The target was a WXG100 family type VII secretion target from Agromyces.

Target sequence: MQDAPPPAVPLALAGRTVTPELVDAARRHLVMLRALHEEVRLTVPTLCPPGTGAWRSAAADRYVERLDHLRDRLIGALGCLADASAALDERIRRMQAQLDAQHAAGGTGR

Starting nanobody, numbered sequentially along the chain: EVQLQASGGGLVQAGGSLRLSCAASGRTFSLLQAAWFRQAPGKEREFVTAITGSGGSTSYTDSVKGRFTISRDNAKNTVYLEMNSLKPEDTAVYYCATGLWPGPGIEVKPSDVDYWGQGTQVTVSS

Structure prediction before any mutation:
Amino acid sequence: MQDAPPPAVPLALAGRTVTPELVDAARRHLVMLRALHEEVRLTVPTLCPPGTGAWRSAAADRYVERLDHLRDRLIGALGCLADASAALDERIRRMQAQLDAQHAAGGTGR
Amino acid sequence: EVQLQASGGGLVQAGGSLRLSCAASGRTFSLLQAAWFRQAPGKEREFVTAITGSGGSTSYTDSVKGRFTISRDNAKNTVYLEMNSLKPEDTAVYYCATGLWPGPGIEVKPSDVDYWGQGTQVTVSS
């Protein structure tokens, strides 16, 4: 069963008039979330080397199995970050469209 | 250590449809995001569409929205691209790709891709 993702913007703000400041804050959060994602992604090879080199033993085999498991978990975490980024990006697009519609309806432009 | 094989290309009349498949190997395929890129003659490889590992989020370049659909079947380790209402400007070699880039909704650059498949030619005649 798929749970709905949490809103990228606090629920208390849902349905309220969108301001440029709210959109800017959401965009900054998306930048930070993507930066975190990239930092983790670039770190995975350092944390999970591809093997044990010349070390060969039952202990080396168990070590490699543990590394594979850790790598899979880190890849899964990156998947979660990607889903969160996609949800936030979609929310930002809706907020921007609402802001644009507010401006067109209000005649505040020129 | 992921290997990708794209297939399903061919020659089709404008307005026609094709379905591309990308078969993957590797135990972590379902954790990786997937994308389709295309490269027309004399042009750089460009992003077409992407899908998260879970399949929960997708993105599309503007020129294909409403006409192309990306999907995946993780039980079969396969990503699909369903192409409808094809136009001559869709003519290109199509490449499937996987990686760990941030989710759909950003521009995925070729340099962000971790694994590339071999391409499959799509030719749309006018």

All structures and effects on binding described here came from computational prediction, and none from experiment.

The first step was L100I, in the binder's CDR3. Leu100 lay against the target's Arg41, Ile75 and Leu78, and its backbone hydrogen-bonded to His37. Predicted affinity fell, and the variant could not be placed reliably on the target. Isoleucine is as hydrophobic as leucine but branches next to the backbone, which may have suited this spot poorly. The starting design remained the template for further swaps.

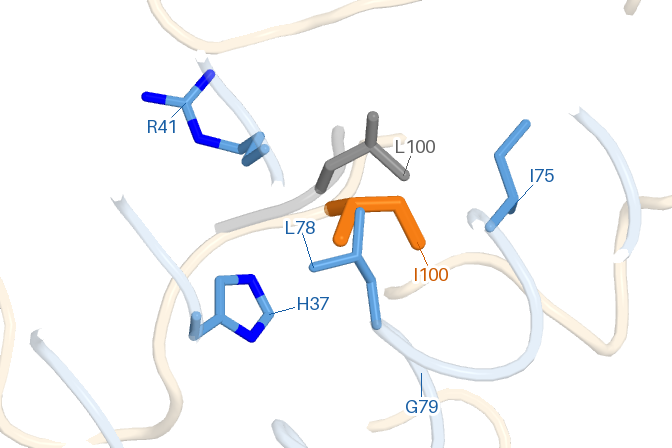
L100I beside target His37, Arg41, Ile75, Leu78 and Gly79, with the old side chain gray, the new one orange and target residues blue. Here and below, any dashes link polar atoms that lie close in one sampled model; the discussion ignores those that don't recur across predictions.

P102F replaced a CDR3 proline that rested on the target's Arg34 and His37. The predicted effect was negative, with no trustworthy binding mode. Proline restricts the backbone, and the loop probably depended on that restraint or on the small size of the ring.

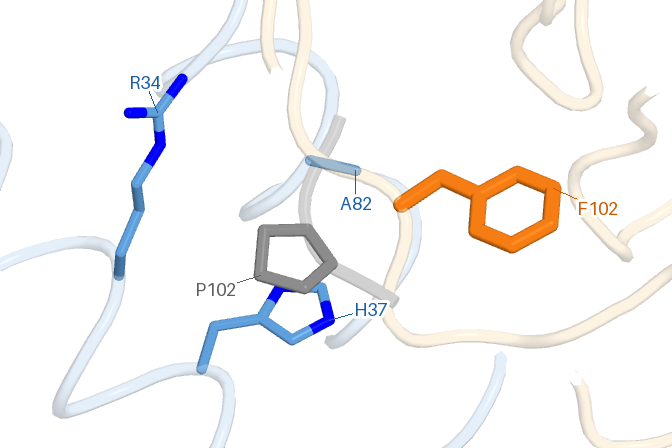
P102F, overlaid on the earlier pose, near target Arg34, His37 and Ala82.

In CDR1, R27Y changed an arginine that formed a salt bridge with the target's Asp72. The variant came out behind in the prediction, and its position on the target was uncertain. Tyrosine can donate a hydrogen bond but has no positive charge to pair with the carboxylate, a likely cause.

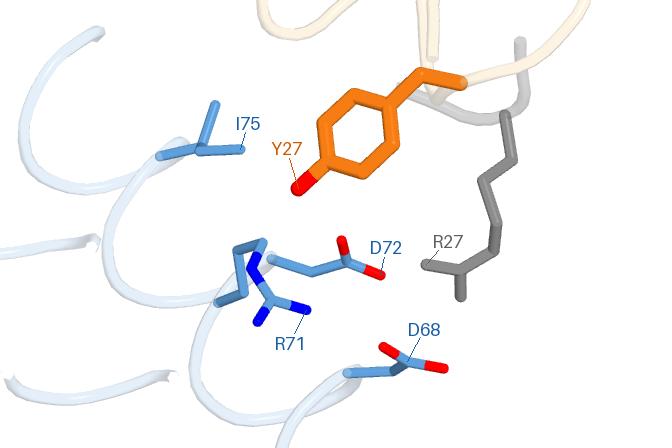
R27Y, overlaid on the earlier pose, near target Asp68, Arg71, Asp72 and Ile75.

The next step combined T28L in CDR1 with D112E and D114T in CDR3. Thr28 grazed the target's Asp72 and Ile75, Asp112 grazed its Arg41, and Asp114 made no consistent contact. Predicted affinity fell, and no dependable complex emerged. Such faint contacts did not explain the loss, and no single swap could be blamed.

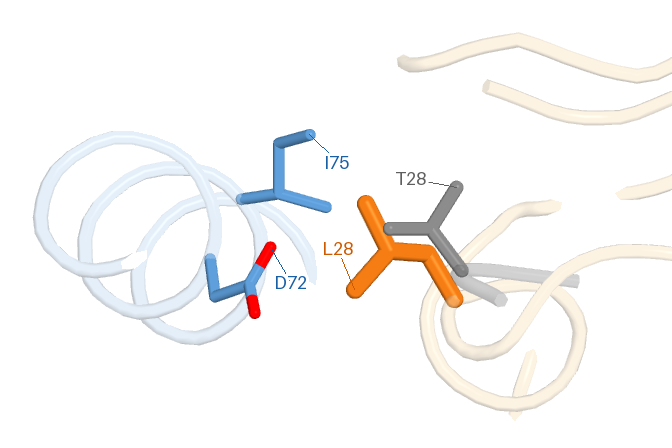
T28L beside target Asp72 and Ile75.

L31I, P102L and I106D were made together. Leu31 in CDR1 leaned on the target's Ile75, while in CDR3 Pro102 met Arg34 and His37, and Ile106 met Arg34. The predicted effect was negative and the docking unreliable. An aspartate might have paired with Arg34, but the proline had been removed again, and the three contributions could not be separated.

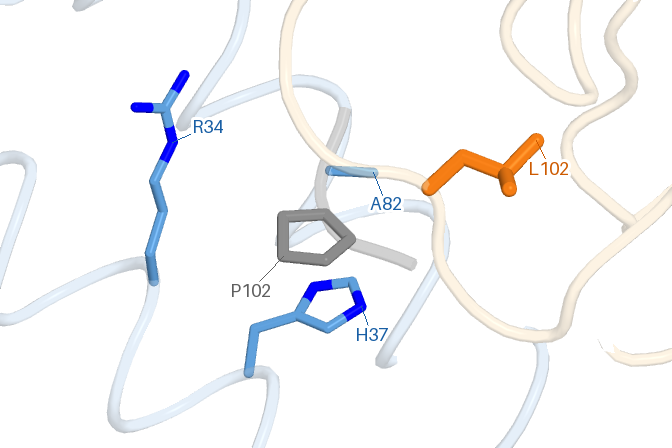
P102L, overlaid on the earlier pose, near target Arg34, His37 and Ala82.

Q33N shortened a CDR1 glutamine that only brushed the target's Ala82. This came out behind in the prediction, with no well-defined placement. The amide survived, so reach may have mattered, although so light a contact was thin evidence.

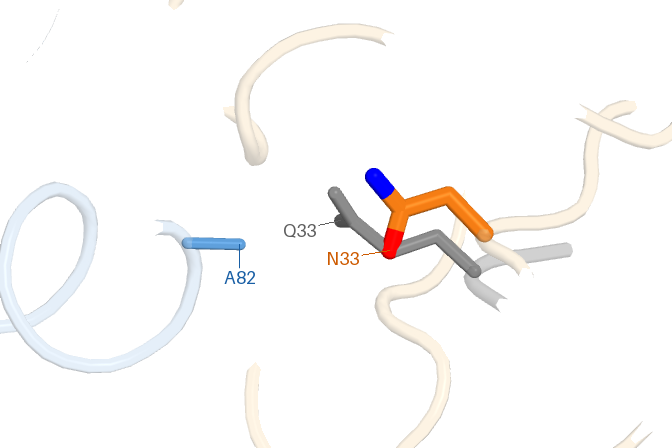
Q33N beside target Ala82.

R27Q returned to the binder arginine paired with the target's Asp72. Predicted affinity fell, and the arrangement of the two proteins was left in doubt. Glutamine is long and polar but neutral, so both replacements pointed to the charge as the useful feature.

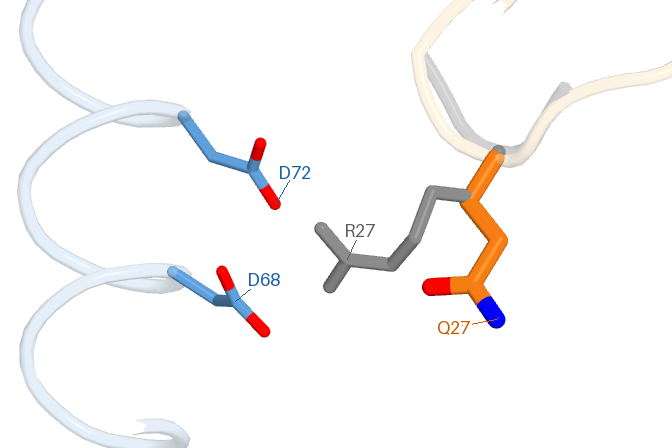
R27Q beside target Asp68 and Asp72.

With I106Q, a CDR3 isoleucine lying against the target's Arg34 became polar. The predicted effect was neutral, and the template was kept. Gln106 made only glancing contact with Arg34, suggesting that the isoleucine's packing had contributed little.

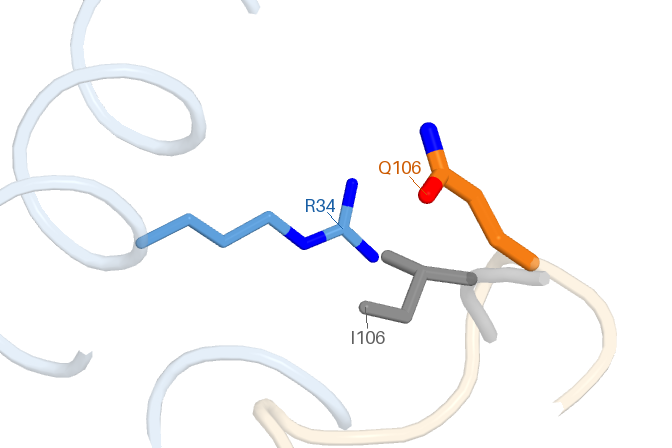
I106Q beside target Arg34.

G53P altered a CDR2 glycine that had no persistent contact with the target. Predicted affinity rose sharply, and the variant became the template. Pro53 settled against the target's Gly79, and the binder's neighboring Ser54 gained a backbone hydrogen bond to Asp83. A glycine leaves a helix surface exposed, and the proline ring plausibly covered that spot while holding CDR2 in a shape suited to the new bond.

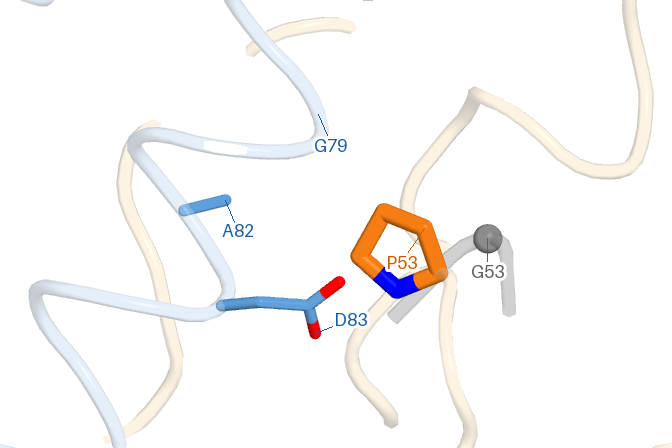
G53P beside target Gly79, Ala82 and Asp83.

T28L was then tried alone, on a template where the binder's Thr28 rested against the target's Ile75. The predicted effect was negative. Leu28 merely skimmed Asp72 and Ile75, so in this setting the larger side chain apparently sat less snugly.

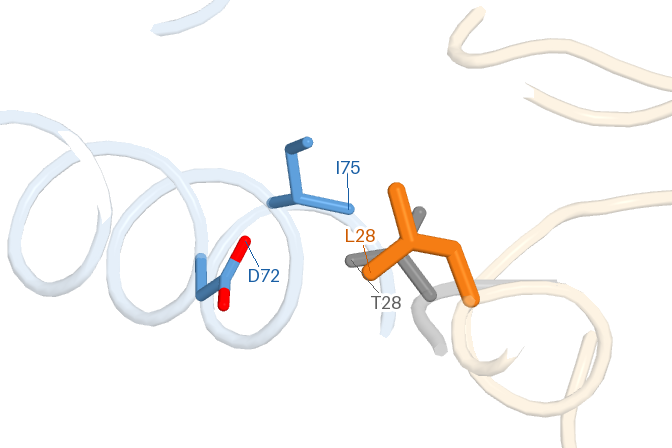
T28L beside target Asp72 and Ile75.

Q33D replaced the CDR1 glutamine, which by now pressed against the target's Ala82. The variant came out far behind in the prediction and had no credible docked position. Aspartate shared asparagine's short reach and added a negative charge beside a nonpolar residue, where shedding water would probably be costly.

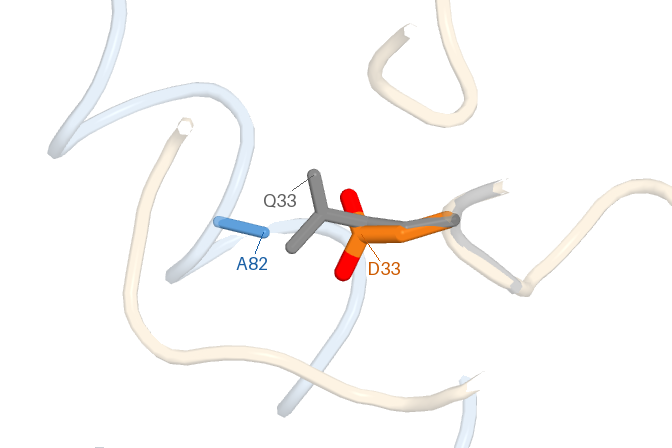
Q33D, overlaid on the earlier pose, near target Ala82.

L100F put an aromatic ring in place of the binder leucine that touched the target's Arg41, Ile75 and Leu78 and bonded through its backbone to His37. Predicted affinity was essentially unchanged, and the leucine stayed. Phe100 kept all those contacts. The site evidently had room for a larger hydrophobic group, which fitted the idea that isoleucine's branching had been the trouble, though that swap was made on an earlier template.

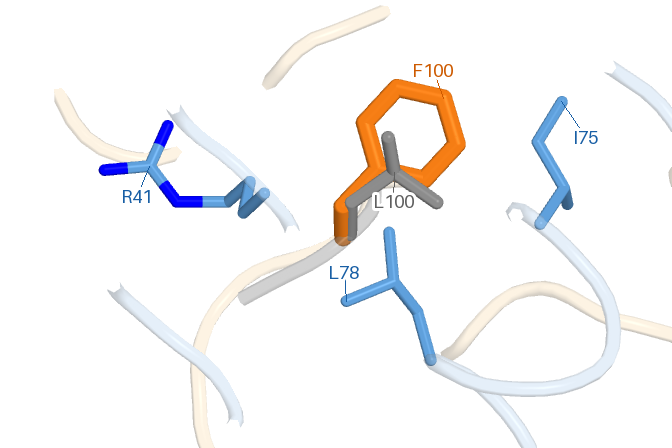
L100F beside target Arg41, Ile75 and Leu78.

Another step joined T28L and L31K in CDR1 with G103P in CDR3. Thr28 contacted the target's Ile75, Leu31 lay across Ile75 and Gly76, and Gly103 just reached Arg34 and Ala82. The predicted effect was positive, and all three swaps entered the template. Leu28 now packed against Asp72 and Ile75, and Lys31 kept the leucine's contacts, presumably through its hydrocarbon stem. Pro103 made a backbone hydrogen bond to Arg34 and met Ala82, which the binder's Pro53 now reached too. Stiffening CDR3 was a plausible contribution, but no swap could be credited individually. Since T28L alone had lowered predicted affinity, its companions either outweighed it or changed its fit.

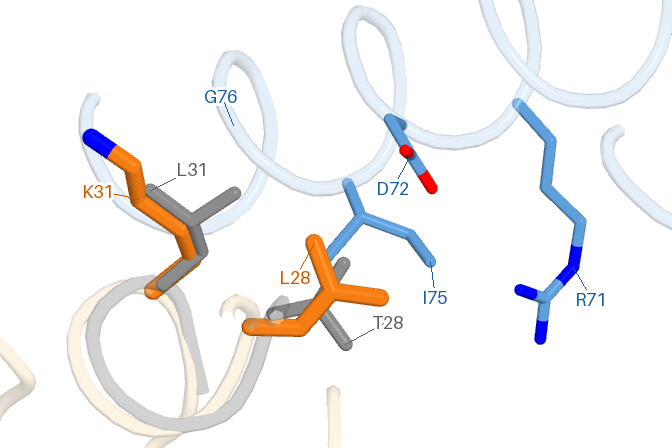
L31K and T28L beside target Arg71, Asp72, Ile75 and Gly76.

S57K lengthened a CDR2 serine that hydrogen-bonded to the target's Glu90. Predicted affinity fell. Lys57 formed a salt bridge with Glu90 and touched Ala86, but it also came close to the target's positively charged Arg93, and the binder's Thr52 lost its hydrogen bond to Asp83. The repulsion and the lost bond probably cost more than the ion pair returned.

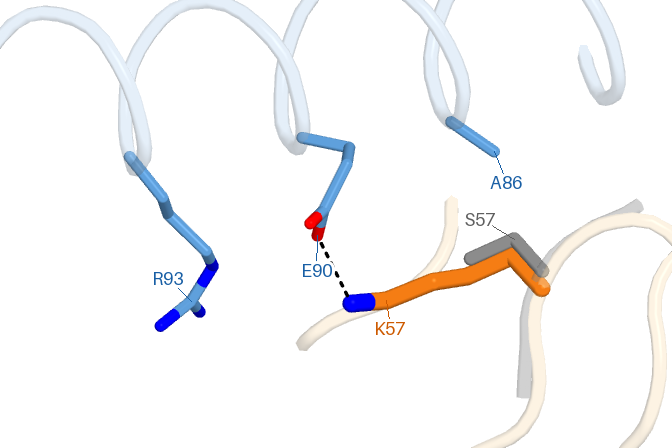
S57K beside target Ala86, Glu90 and Arg93.

L28F, K31S and S54I followed as a set. In the binder, Leu28 lay on the target's Asp72 and Ile75, Lys31 lay on Ile75 and Gly76, and Ser54 bonded to Asp83 through both backbone and side chain. The variant came out level in the prediction and was not adopted. Phe28 kept both contacts, Ser31 kept only Ile75, and Ile54 retained the backbone bond while trading the side-chain bond for packing against Asp83. These positions seemed tolerant, although gains and losses could have cancelled.

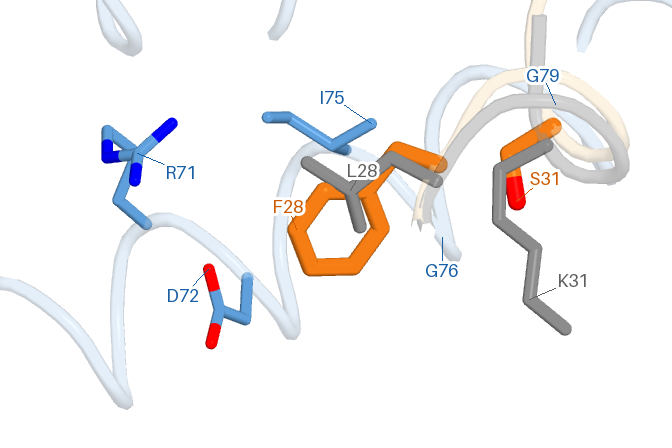
L28F and K31S beside target Arg71, Asp72, Ile75, Gly76 and Gly79.

P53V exchanged the CDR2 proline, seated against the target's Gly79, Ala82 and Asp83, for a side chain of similar size. The predicted effect was strongly negative. Val53 held only Gly79, and the losses spread to CDR1, where Leu28, Lys31 and Gln33 parted from the target's Asp72, Gly76 and Ala82, respectively. The proline appeared to help seat both loops in a way that nonpolar bulk alone could not.

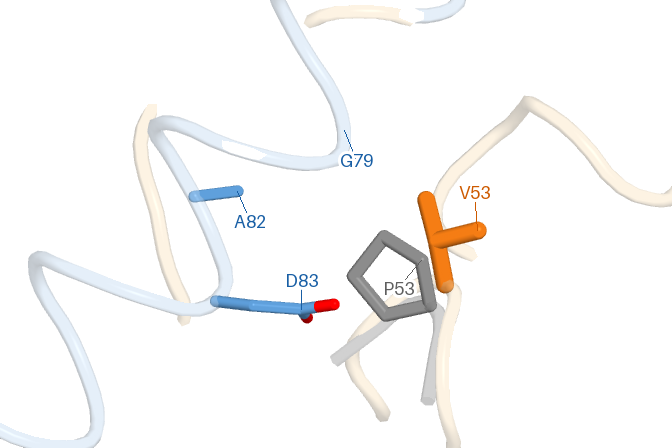
P53V beside target Gly79, Ala82 and Asp83.

W101F trimmed a CDR3 tryptophan that in this template had only marginal contact with the target's His37 and Arg41. Predicted affinity rose, making this the new template. Phe101 formed a backbone hydrogen bond to His37, as the tryptophan had in the starting design. The binder's Leu100 shifted from the target's Ile75 to Pro45, while its Leu32 took up contact with Ile75. The smaller ring may have let the loop settle better, since the gains involved the backbone and other residues.

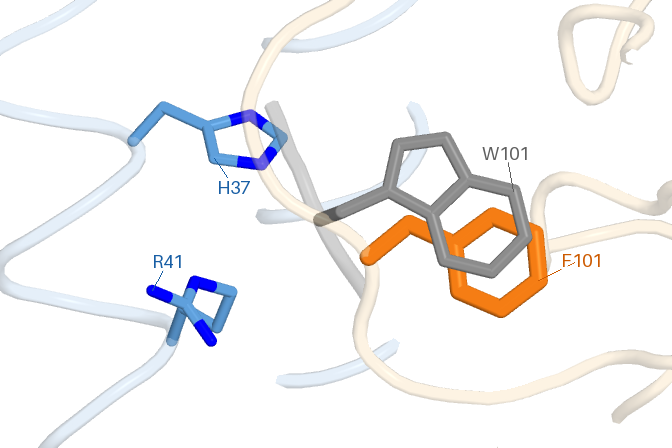
W101F beside target His37 and Arg41.

P102D placed an acid in CDR3, where Pro102 now only skirted the target's His37, Glu38 and Arg41. Predicted affinity fell steeply. Asp102 sat near the like charge of Glu38. The binder's Leu100 lost Val44 and Pro45, and its Leu32 lost Ile75, although Leu28 regained that residue. Repulsion probably added to the loss of loop restraint suspected in the earlier swaps of this proline.

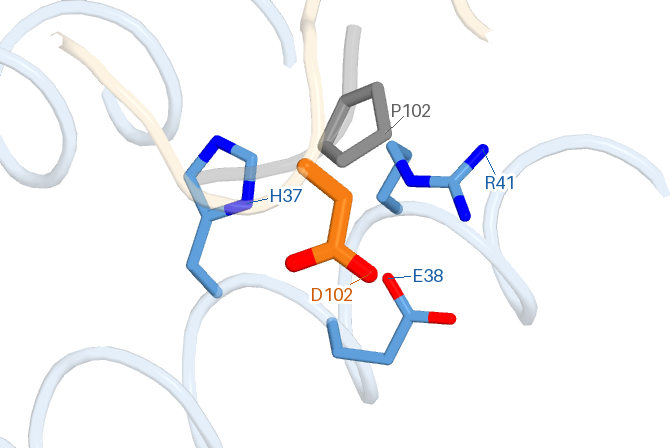
P102D beside target His37, Glu38 and Arg41.

P53L offered a longer side chain in place of the CDR2 proline touching the target's Gly79, Ala82 and Asp83. It came out behind in the prediction, though by less than valine had. Leu53 kept only Gly79, and a renewed contact between the binder's Leu100 and the target's Ile75 did not compensate. Again, the compact ring and fixed backbone seemed to be what counted.

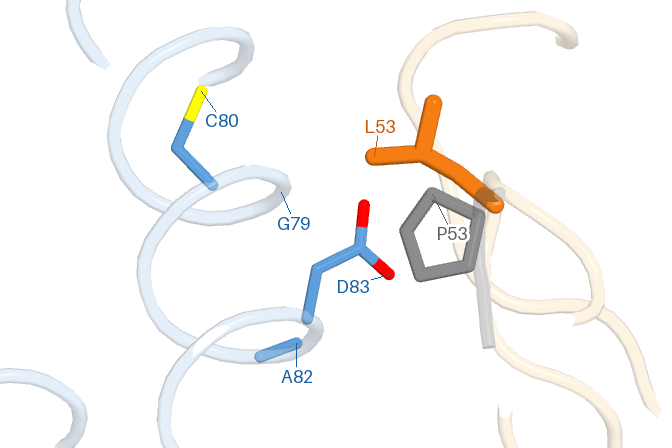
P53L beside target Gly79, Cys80, Ala82 and Asp83.

The best design was therefore the template carrying T28L, L31K, G53P, W101F and G103P. It came out far ahead of the start in the prediction, with a confidently modelled interface.

Final sequence: EVQLQASGGGLVQAGGSLRLSCAASGRLFSKLQAAWFRQAPGKEREFVTAITPSGGSTSYTDSVKGRFTISRDNAKNTVYLEMNSLKPEDTAVYYCATGLFPPPGIEVKPSDVDYWGQGTQVTVSS

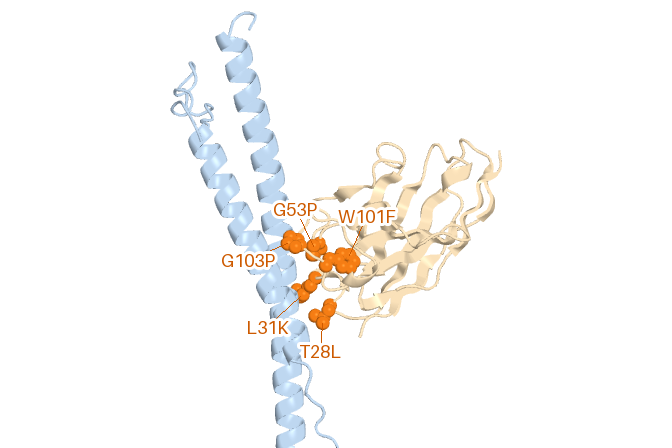
The whole final complex, with the target pale blue, the binder pale orange and side chains that differ from the start as orange spheres.

Overall, the predictions favored conformationally restrained loops lying close against the target's helices. The clearest preference was for proline at binder position 53, covering the target's Gly79, Ala82 and Asp83, flanked by Thr52 and Ser54 hydrogen-bonding to Asp83. In CDR1 they favored a positive Arg27 opposite the target's Asp72 and a full-length, neutral Gln33 against Ala82. The binder's Leu28, Lys31 and Leu32 covered Asp72, Gly76 and Ile75, with apparent latitude at 28 and 31.

In CDR3, position 100 suited a hydrophobic side chain such as leucine or phenylalanine, with the final leucine meeting the target's Arg41, Val44, Pro45 and Leu78. Phenylalanine was preferred to tryptophan at 101, where the backbone bonded to His37. Proline was favored at 102, and the binder's Pro103 and Pro104 carried the contacts with Arg34, His37, Glu38, Ala82 and Ala86. The predictions argued against replacing the binder's Pro53 or Pro102, neutralizing Arg27, shortening Gln33 or using isoleucine at 100. They also disfavored an acid near the target's Glu38 and a lysine near its Arg93, even when that lysine gained a salt bridge.